# Mutating a helical minibinder against the shell protein PduJ

PduJ is a shell protein of the bacterial microcompartment in which propanediol is broken down.

Target sequence: MNNALGLVETKGLVGAIEAADAMVKSANVQLVGYEKIGSGLITVMVRGDVGAVKAAVDAGSAAASAVGEVKSCHVIPRPHSDVEAILPKSA

Starting binder, 87 residues: SELAFYRRLLRKMVRRIAKKAKGNEKLIRKLIKEGTEEMAKEAKKEGYDPKLANMIKEELLADPKKNIKKLAKRPTPKDYKLLDENN

Predicted complex (target, then binder):
Amino acid sequence: MNNALGLVETKGLVGAIEAADAMVKSANVQLVGYEKIGSGLITVMVRGDVGAVKAAVDAGSAAASAVGEVKSCHVIPRPHSDVEAILPKSA
Amino acid sequence: SELAFYRRLLRKMVRRIAKKAKGNEKLIRKLIKEGTEEMAKEAKKEGYDPKLANMIKEELLADPKKNIKKLAKRPTPKDYKLLDENN
């Protein structure tokens, strides 16, 4: 199950940046990108094995909380294939 | 990536501000404005959205001393699974 999806939603970009950094450095996950949801909310997304994604989300939310507000975090172990179409196409 | 780009520049700017200003709020505010302006210019050169630099500026200026202090803290090994990957 290497296609799990992890999401950390922050209030503000600075928290999102810190979350993304912590997630990719704390576990074997790949940063998919981010989405600006509106009202200053940013969602950072990572993919990988379910265990790695869970570890990444824990680390990312902790890092973001140190500098700002984390609104939510989620782990989706087996996202539907249609989820790929809505993910950001990041550089 | 765009987030990786901004992370790199944000951390570089924050470390410089923390070292140079050492809690002097007036200088911190000045260096935030100058640093994020430079971020916007570099973002344009790389084809990234320079408006994200303004978002960073506004967020940092809400509480400059607290934000720089928080962001300047060195990550601990528990924040990263493999410390050797970070140098």

The site on PduJ centered on a helix that begins just after G12, with hydrophobic L13, V14 and I17 followed by charged E18, D21 and K25. It was flanked by the strand residues Y34 and K36 and by V67 from another helix. Everything said here about binding, structures and outcomes alike, came from computational prediction rather than measurement.

## 1. L10A

Predicted binding by the L10A mutant fell far behind that of the working design, at this point the starting sequence. Binder L10, in helix 1, had rested against target I17, and with alanine there the binder could not be placed reliably. A methyl group probably could not replace leucine's hydrophobic bulk, whether against the target or within the binder's fold. Leucine stayed.

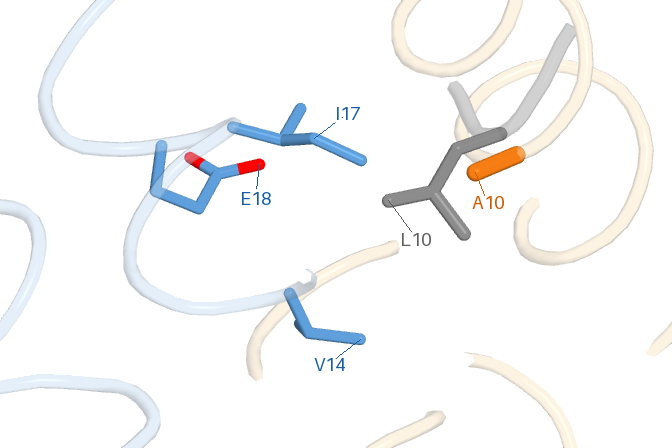
L10A, with the old side chain in gray, the new one in orange, and target V14, I17 and E18 in blue. Throughout, dashed lines are the polar contacts of just the one model drawn; the description keeps to bonds found in a majority of the models.

## 2. L52V

In the model, L52V appeared to leave the binder worse at binding PduJ. Binder L52, in helix 3, lay against target L13, and valine kept that partner. Being shorter and branched near the backbone, valine may have covered L13 less well or suited the helix less. The mutation was dropped.

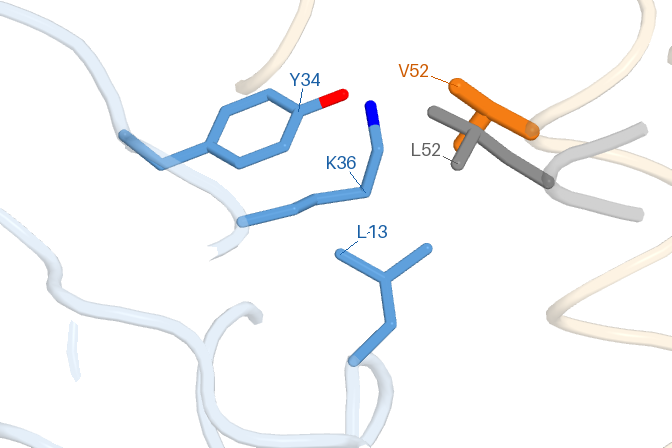
L52V with target L13, Y34 and K36.

## 3. E59R

The E59R mutant looked like a worse binder than the working design in the prediction. Binder E59, in helix 3, had fitted against target G12, L13 and V14 and hydrogen-bonded to the backbone of the latter two. Arginine lost those bonds and lay against target V14 and G68.

The binder also shifted: its E2 and L52 picked up target K36 and its Y6 met target L13, while its R7 lost packing against target D21. A carboxylate suits the free backbone NH groups at the start of a helix, and arginine presumably could not fill that role. Glutamate was retained.

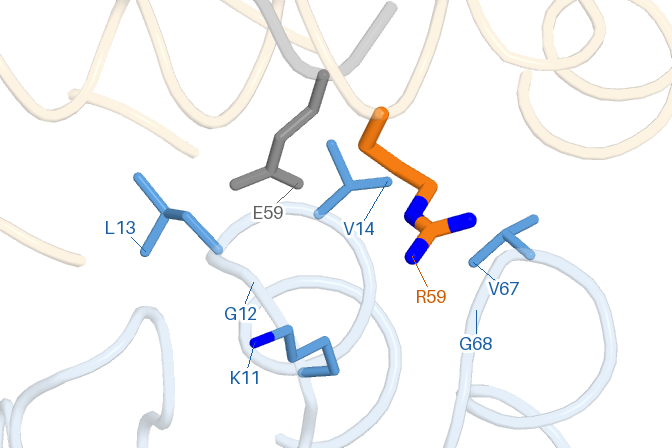
E59R with target G12, L13, V14, V67 and G68.

## 4. D49H

Computed binding by the D49H mutant trailed that of the working design. Binder D49, in a loop, had only grazed target K36, and histidine found no lasting partner. So marginal a contact explains little, although the acid may have offered some attraction to the lysine or helped shape the loop. Aspartate stayed.

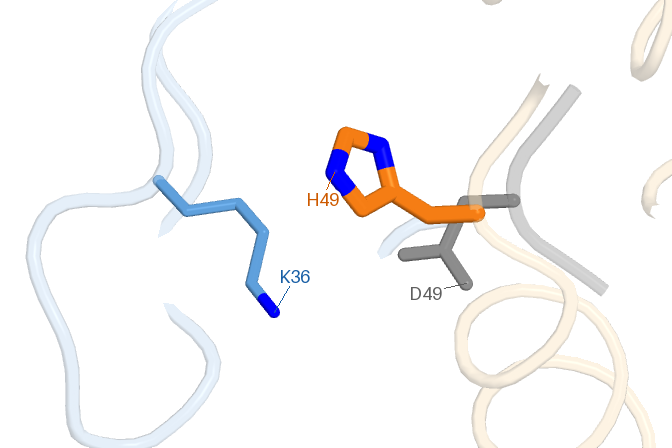
D49H with target K36.

## 5. L71F

As modelled, L71F left the binder no better or worse at binding. Binder L71, in helix 4, had touched target V14, E18 and V67, and phenylalanine kept the two valines. The binder moved, so that its R7 formed a salt bridge with target E18 and its K70 a hydrogen bond to the V67 backbone, while its E59 lost packing against target L13. The patch seemed to accept a larger hydrophobic group without profiting from it, and leucine was kept.

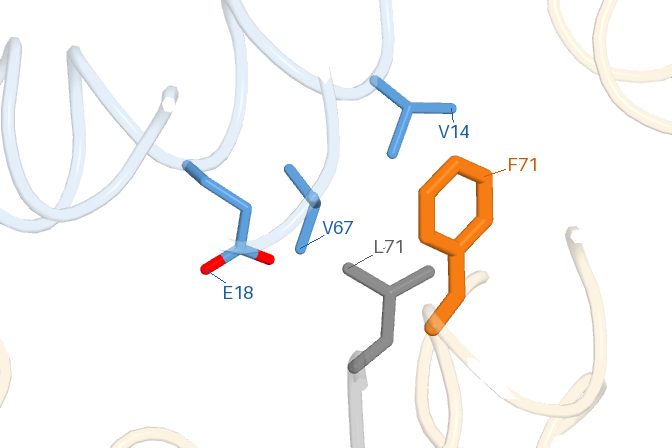
L71F with target V14, E18 and V67.

## 6. L71R

The L71R mutant came out as a poorer predicted binder than the working design. Leucine's contacts with target V14, E18 and V67 gave way to an uncertain placement of the binder. Although E18 might have offered arginine a partner, putting a charge against two valines was probably costly. Together with the tolerated phenylalanine, this suggested a hydrophobic requirement, and L71 remained.

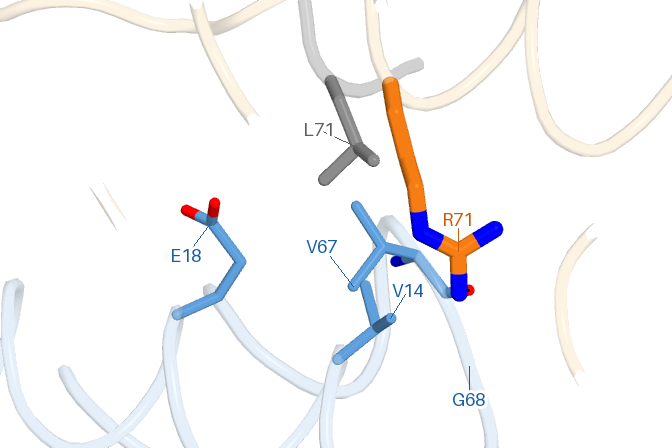
L71R with target V14, E18, V67 and G68.

## 7. L3A

Modelled binding by the L3A mutant fell short of the working design's. Binder L3, near the start of helix 1, had leaned on the ring of target Y34, and the alanine version had no well-defined docking. Leucine's reach probably helped hold this end of the helix against the target's strand. The mutation was not kept.

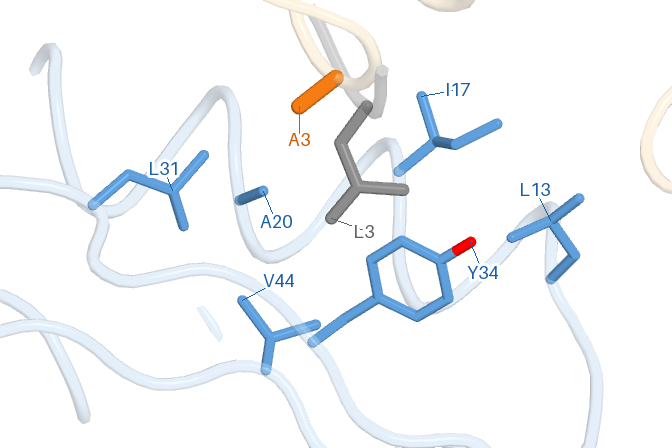
L3A laid onto the earlier design's pose, with target L13, I17, A20, L31, Y34 and V44.

## 8. R7Y

In the prediction, R7Y appeared to weaken binding. Binder R7, in helix 1, had lain across target I17 and D21 and formed a salt bridge with D21, despite the like charge of target K25 nearby. Tyrosine preserved the packing but removed both charge interactions. The salt bridge was apparently worth more than any relief from repulsion, and arginine stayed.

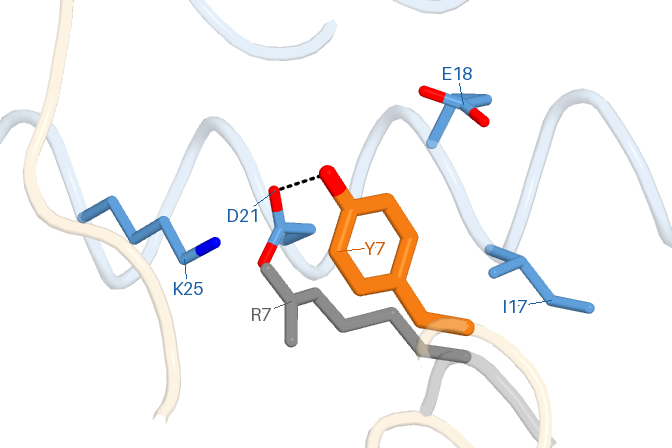
R7Y with target I17, E18, D21 and K25.

## 9. D79E

The D79E mutant looked like neither a better nor a worse binder than the working design in the model. Neither acid at this binder loop position held a persistent contact with PduJ. An extra methylene with the same charge seemed to matter little, and the working design was unchanged.

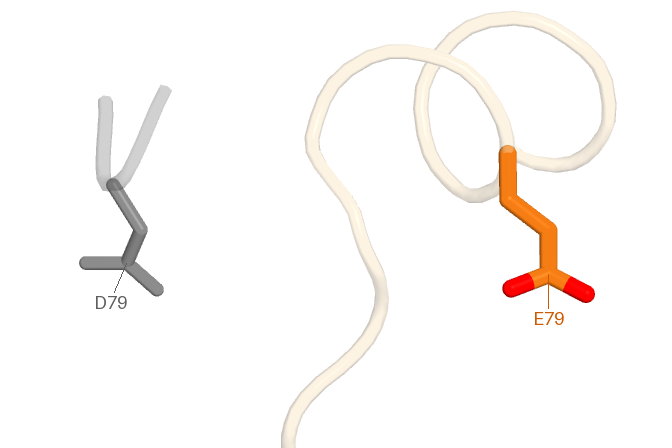
D79E, with the old binder laid onto the new pose and no target residue close enough to draw.

## 10. L52T

Predicted binding by the L52T mutant lagged behind that of the working design. Where binder L52 had covered target L13, threonine left the arrangement of the complex in doubt. Threonine shares valine's short, branched shape and adds a hydroxyl, so both results pointed to a preference for a longer, helix-friendly hydrophobic residue. L52 was retained.

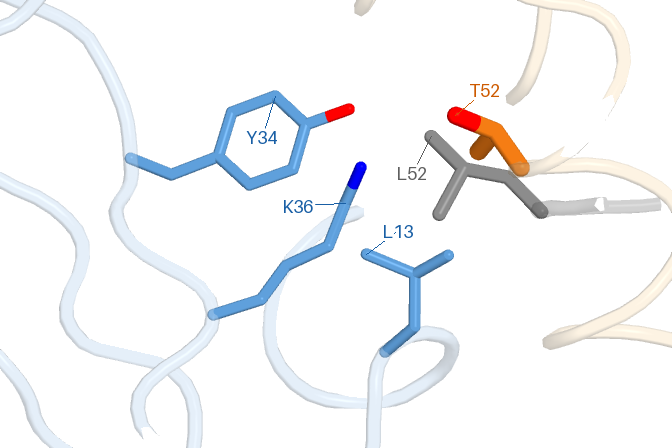
L52T with target L13, Y34 and K36.

## 11. E59W+Y80H

In the model, E59W+Y80H appeared to leave the binder far worse at binding. Binder E59 had bonded to the backbone of target L13 and V14, while Y80, in helix 5, had rested on target A22 and K25. The double mutant could not be docked with any certainty. Losing the carboxylate was a plausible cause, but this mutant alone could not apportion the damage. Neither mutation was kept.

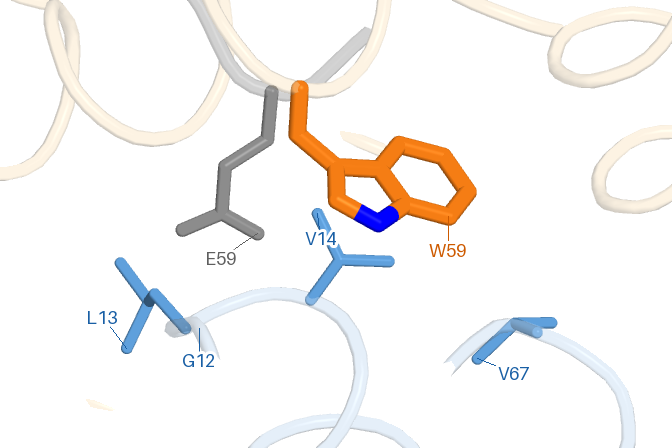
E59W with target G12, L13, V14 and V67.

## 12. K20E+E38K

The K20E+E38K mutant looked like a better binder than the working design in the prediction. Binder positions 20, in helix 1, and 38, in helix 2, had no sustained contact with PduJ before or after. Elsewhere, binder R7 gained packing and a salt bridge with target E18, while binder L71 lost its contact with that glutamate.

The charge reversals may have adjusted how the binder's helices sat together, but neither was tested alone. The same salt bridge had also appeared with L71F without a net benefit, so it was an incomplete explanation. Both mutations entered the working design.

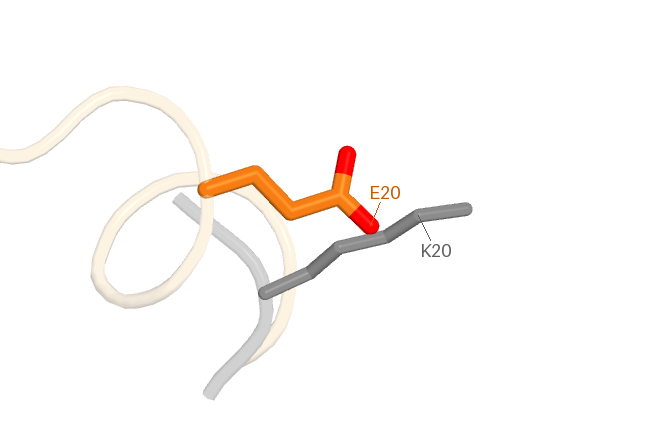
K20E, with no target residue close enough to draw.

## 13. A18I

Computed binding by the A18I mutant surpassed that of the working design. Neither alanine nor isoleucine at this helix 1 position engaged the target steadily, but binder R11, about two turns earlier, gained a salt bridge with target E18. The larger side chain may have improved packing inside the binder and so influenced the helix's position, though the contacts did not establish that. A18I was carried forward.

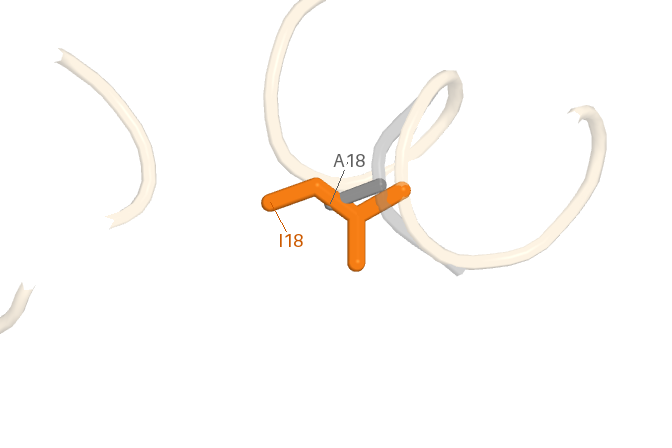
A18I, with no target residue near enough to show.

## 14. E59W

As modelled, E59W by itself left the binder much worse at binding. In the working design, binder E59 sat against target G12 and V14 and still bonded to the L13 and V14 backbone. With tryptophan, no dependable binding mode emerged. The bulky indole cannot accept those hydrogen bonds, and this mutation was probably enough to account for the earlier loss with E59W+Y80H. It was discarded.

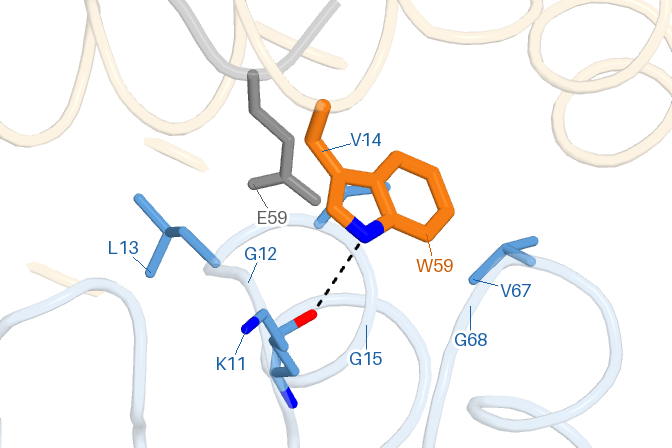
E59W with target K11, G12, L13, V14, G15, V67 and G68.

## 15. D79I

The D79I mutant looked like a weaker binder than the working design in the model. Binder D79 now brushed target A62 and A63 from its loop, whereas isoleucine made no consistent contact. These contacts hardly explained the loss. Since glutamate had been tolerated in the starting design, the loop may simply have preferred an acidic or polar residue. Aspartate stayed.

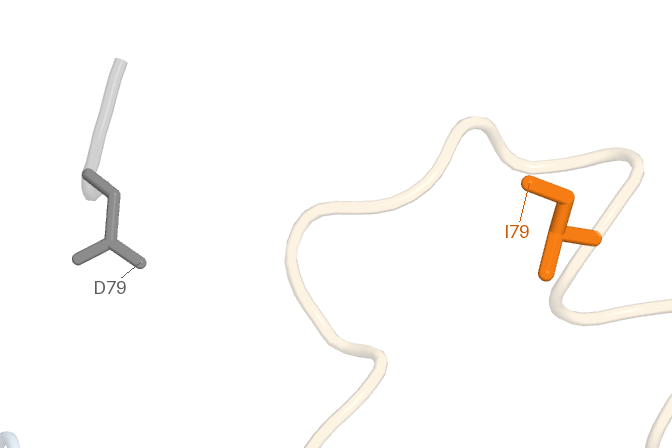
D79I, with the old binder laid onto the new pose and no target residue near enough to show.

## 16. E59V

Predicted binding by the E59V mutant dropped far below that of the working design. Valine had no way to reproduce the bonds from binder E59 to the backbone of target L13 and V14, and the binder's position became unreliable. Basic, aromatic and small hydrophobic replacements had all lost ground, which implicated the missing carboxylate more than size. E59 was kept.

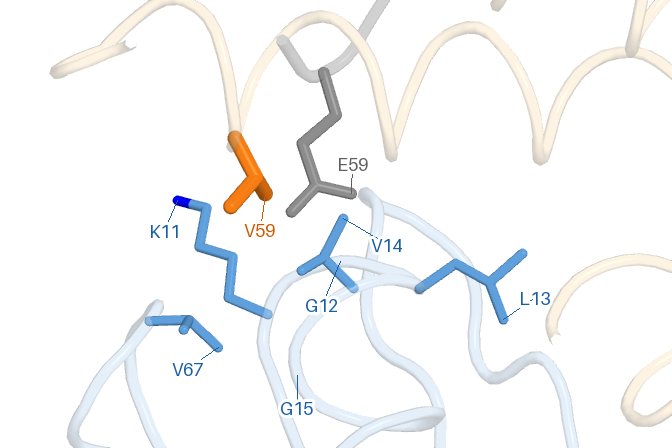
E59V with target K11, G12, L13, V14, G15 and V67.

## 17. P75F

In the model, P75F appeared to leave the binder far better at binding PduJ. Binder P75, in helix 4, had made no stable target contact, whereas phenylalanine lay against target E18. Its neighbor R74 also gained packing against target E18 and A63 and a salt bridge with E18. Meanwhile, binder R11 gave up its bridge to E18, and binder L10 lost a contact with target V14.

Proline lacks a backbone NH and constrains a helix, so its removal may have helped R74 into place while the ring added contact surface. These contributions were not separated. P75F joined the working design.

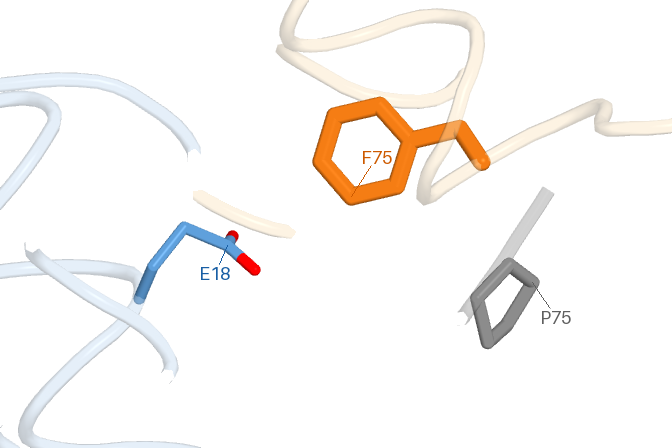
P75F with target E18, the old binder laid onto the new pose.

## 18. R74T

The R74T mutant looked like a worse binder than the working design in the prediction. Binder R74, in helix 4, had stretched along target E18, A63 and V67 and paired its charge with E18. Threonine reached only V67. Arginine's length and charge both seemed useful here, and it was retained.

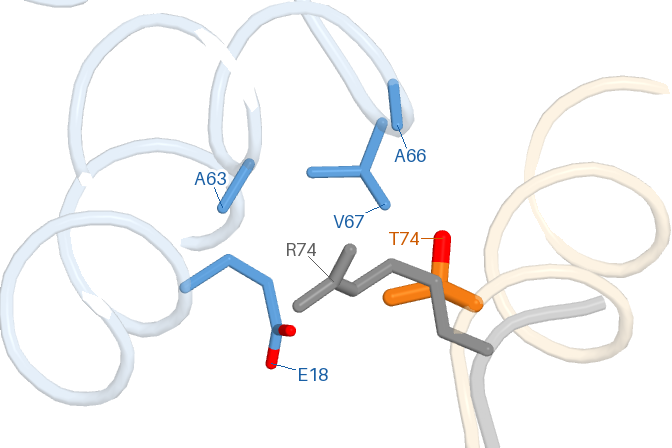
R74T with target E18, A63, A66 and V67.

## The final design and what PduJ favored

The best design overall was K20E+E38K+A18I+P75F. Its predicted binding was far better than that of the start, and its interface was modelled with confidence.

Final sequence: SELAFYRRLLRKMVRRIIKEAKGNEKLIRKLIKEGTEKMAKEAKKEGYDPKLANMIKEELLADPKKNIKKLAKRFTPKDYKLLDENN

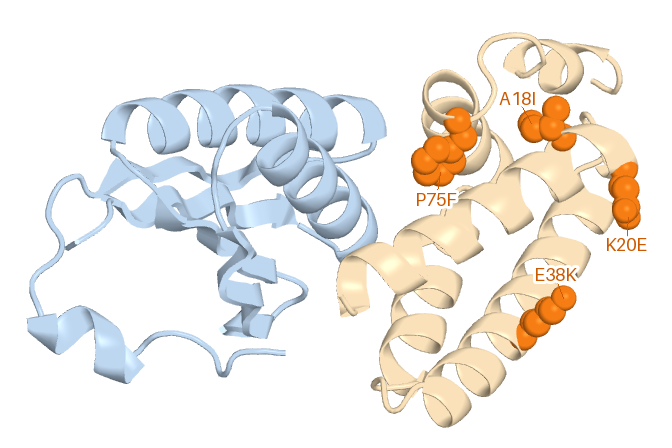
The final complex, with the target in pale blue, the binder in pale orange and the side chains that differ from the start as orange spheres.

The predictions favored a glutamate at binder position 59, bonding to the backbone of target L13 and V14 at the start of their helix. Around it they favored substantial hydrophobic side chains: binder L52 on target L13, alongside the untested M55 and I56, binder L3 on target Y34, and leucine or phenylalanine at position 71 against target V14 and V67. Leucine was also strongly preferred to alanine at position 10 in the starting design, although it was not among the final contacts.

Against the target's acidic residues, the predictions favored arginines, with binder R7 bridging to E18 and D21 and binder R74 to E18. Phenylalanine at position 75 lay against E18 as well. Away from the interface, A18I and the K20E+E38K pair seemed to help indirectly.

The predictions argued against replacing binder E59 or either arginine, shortening the leucines at 3, 10 and 52, putting a positive charge at 71, leaving proline at 75, and trading the loop aspartates at 49 and 79 for nonacidic residues.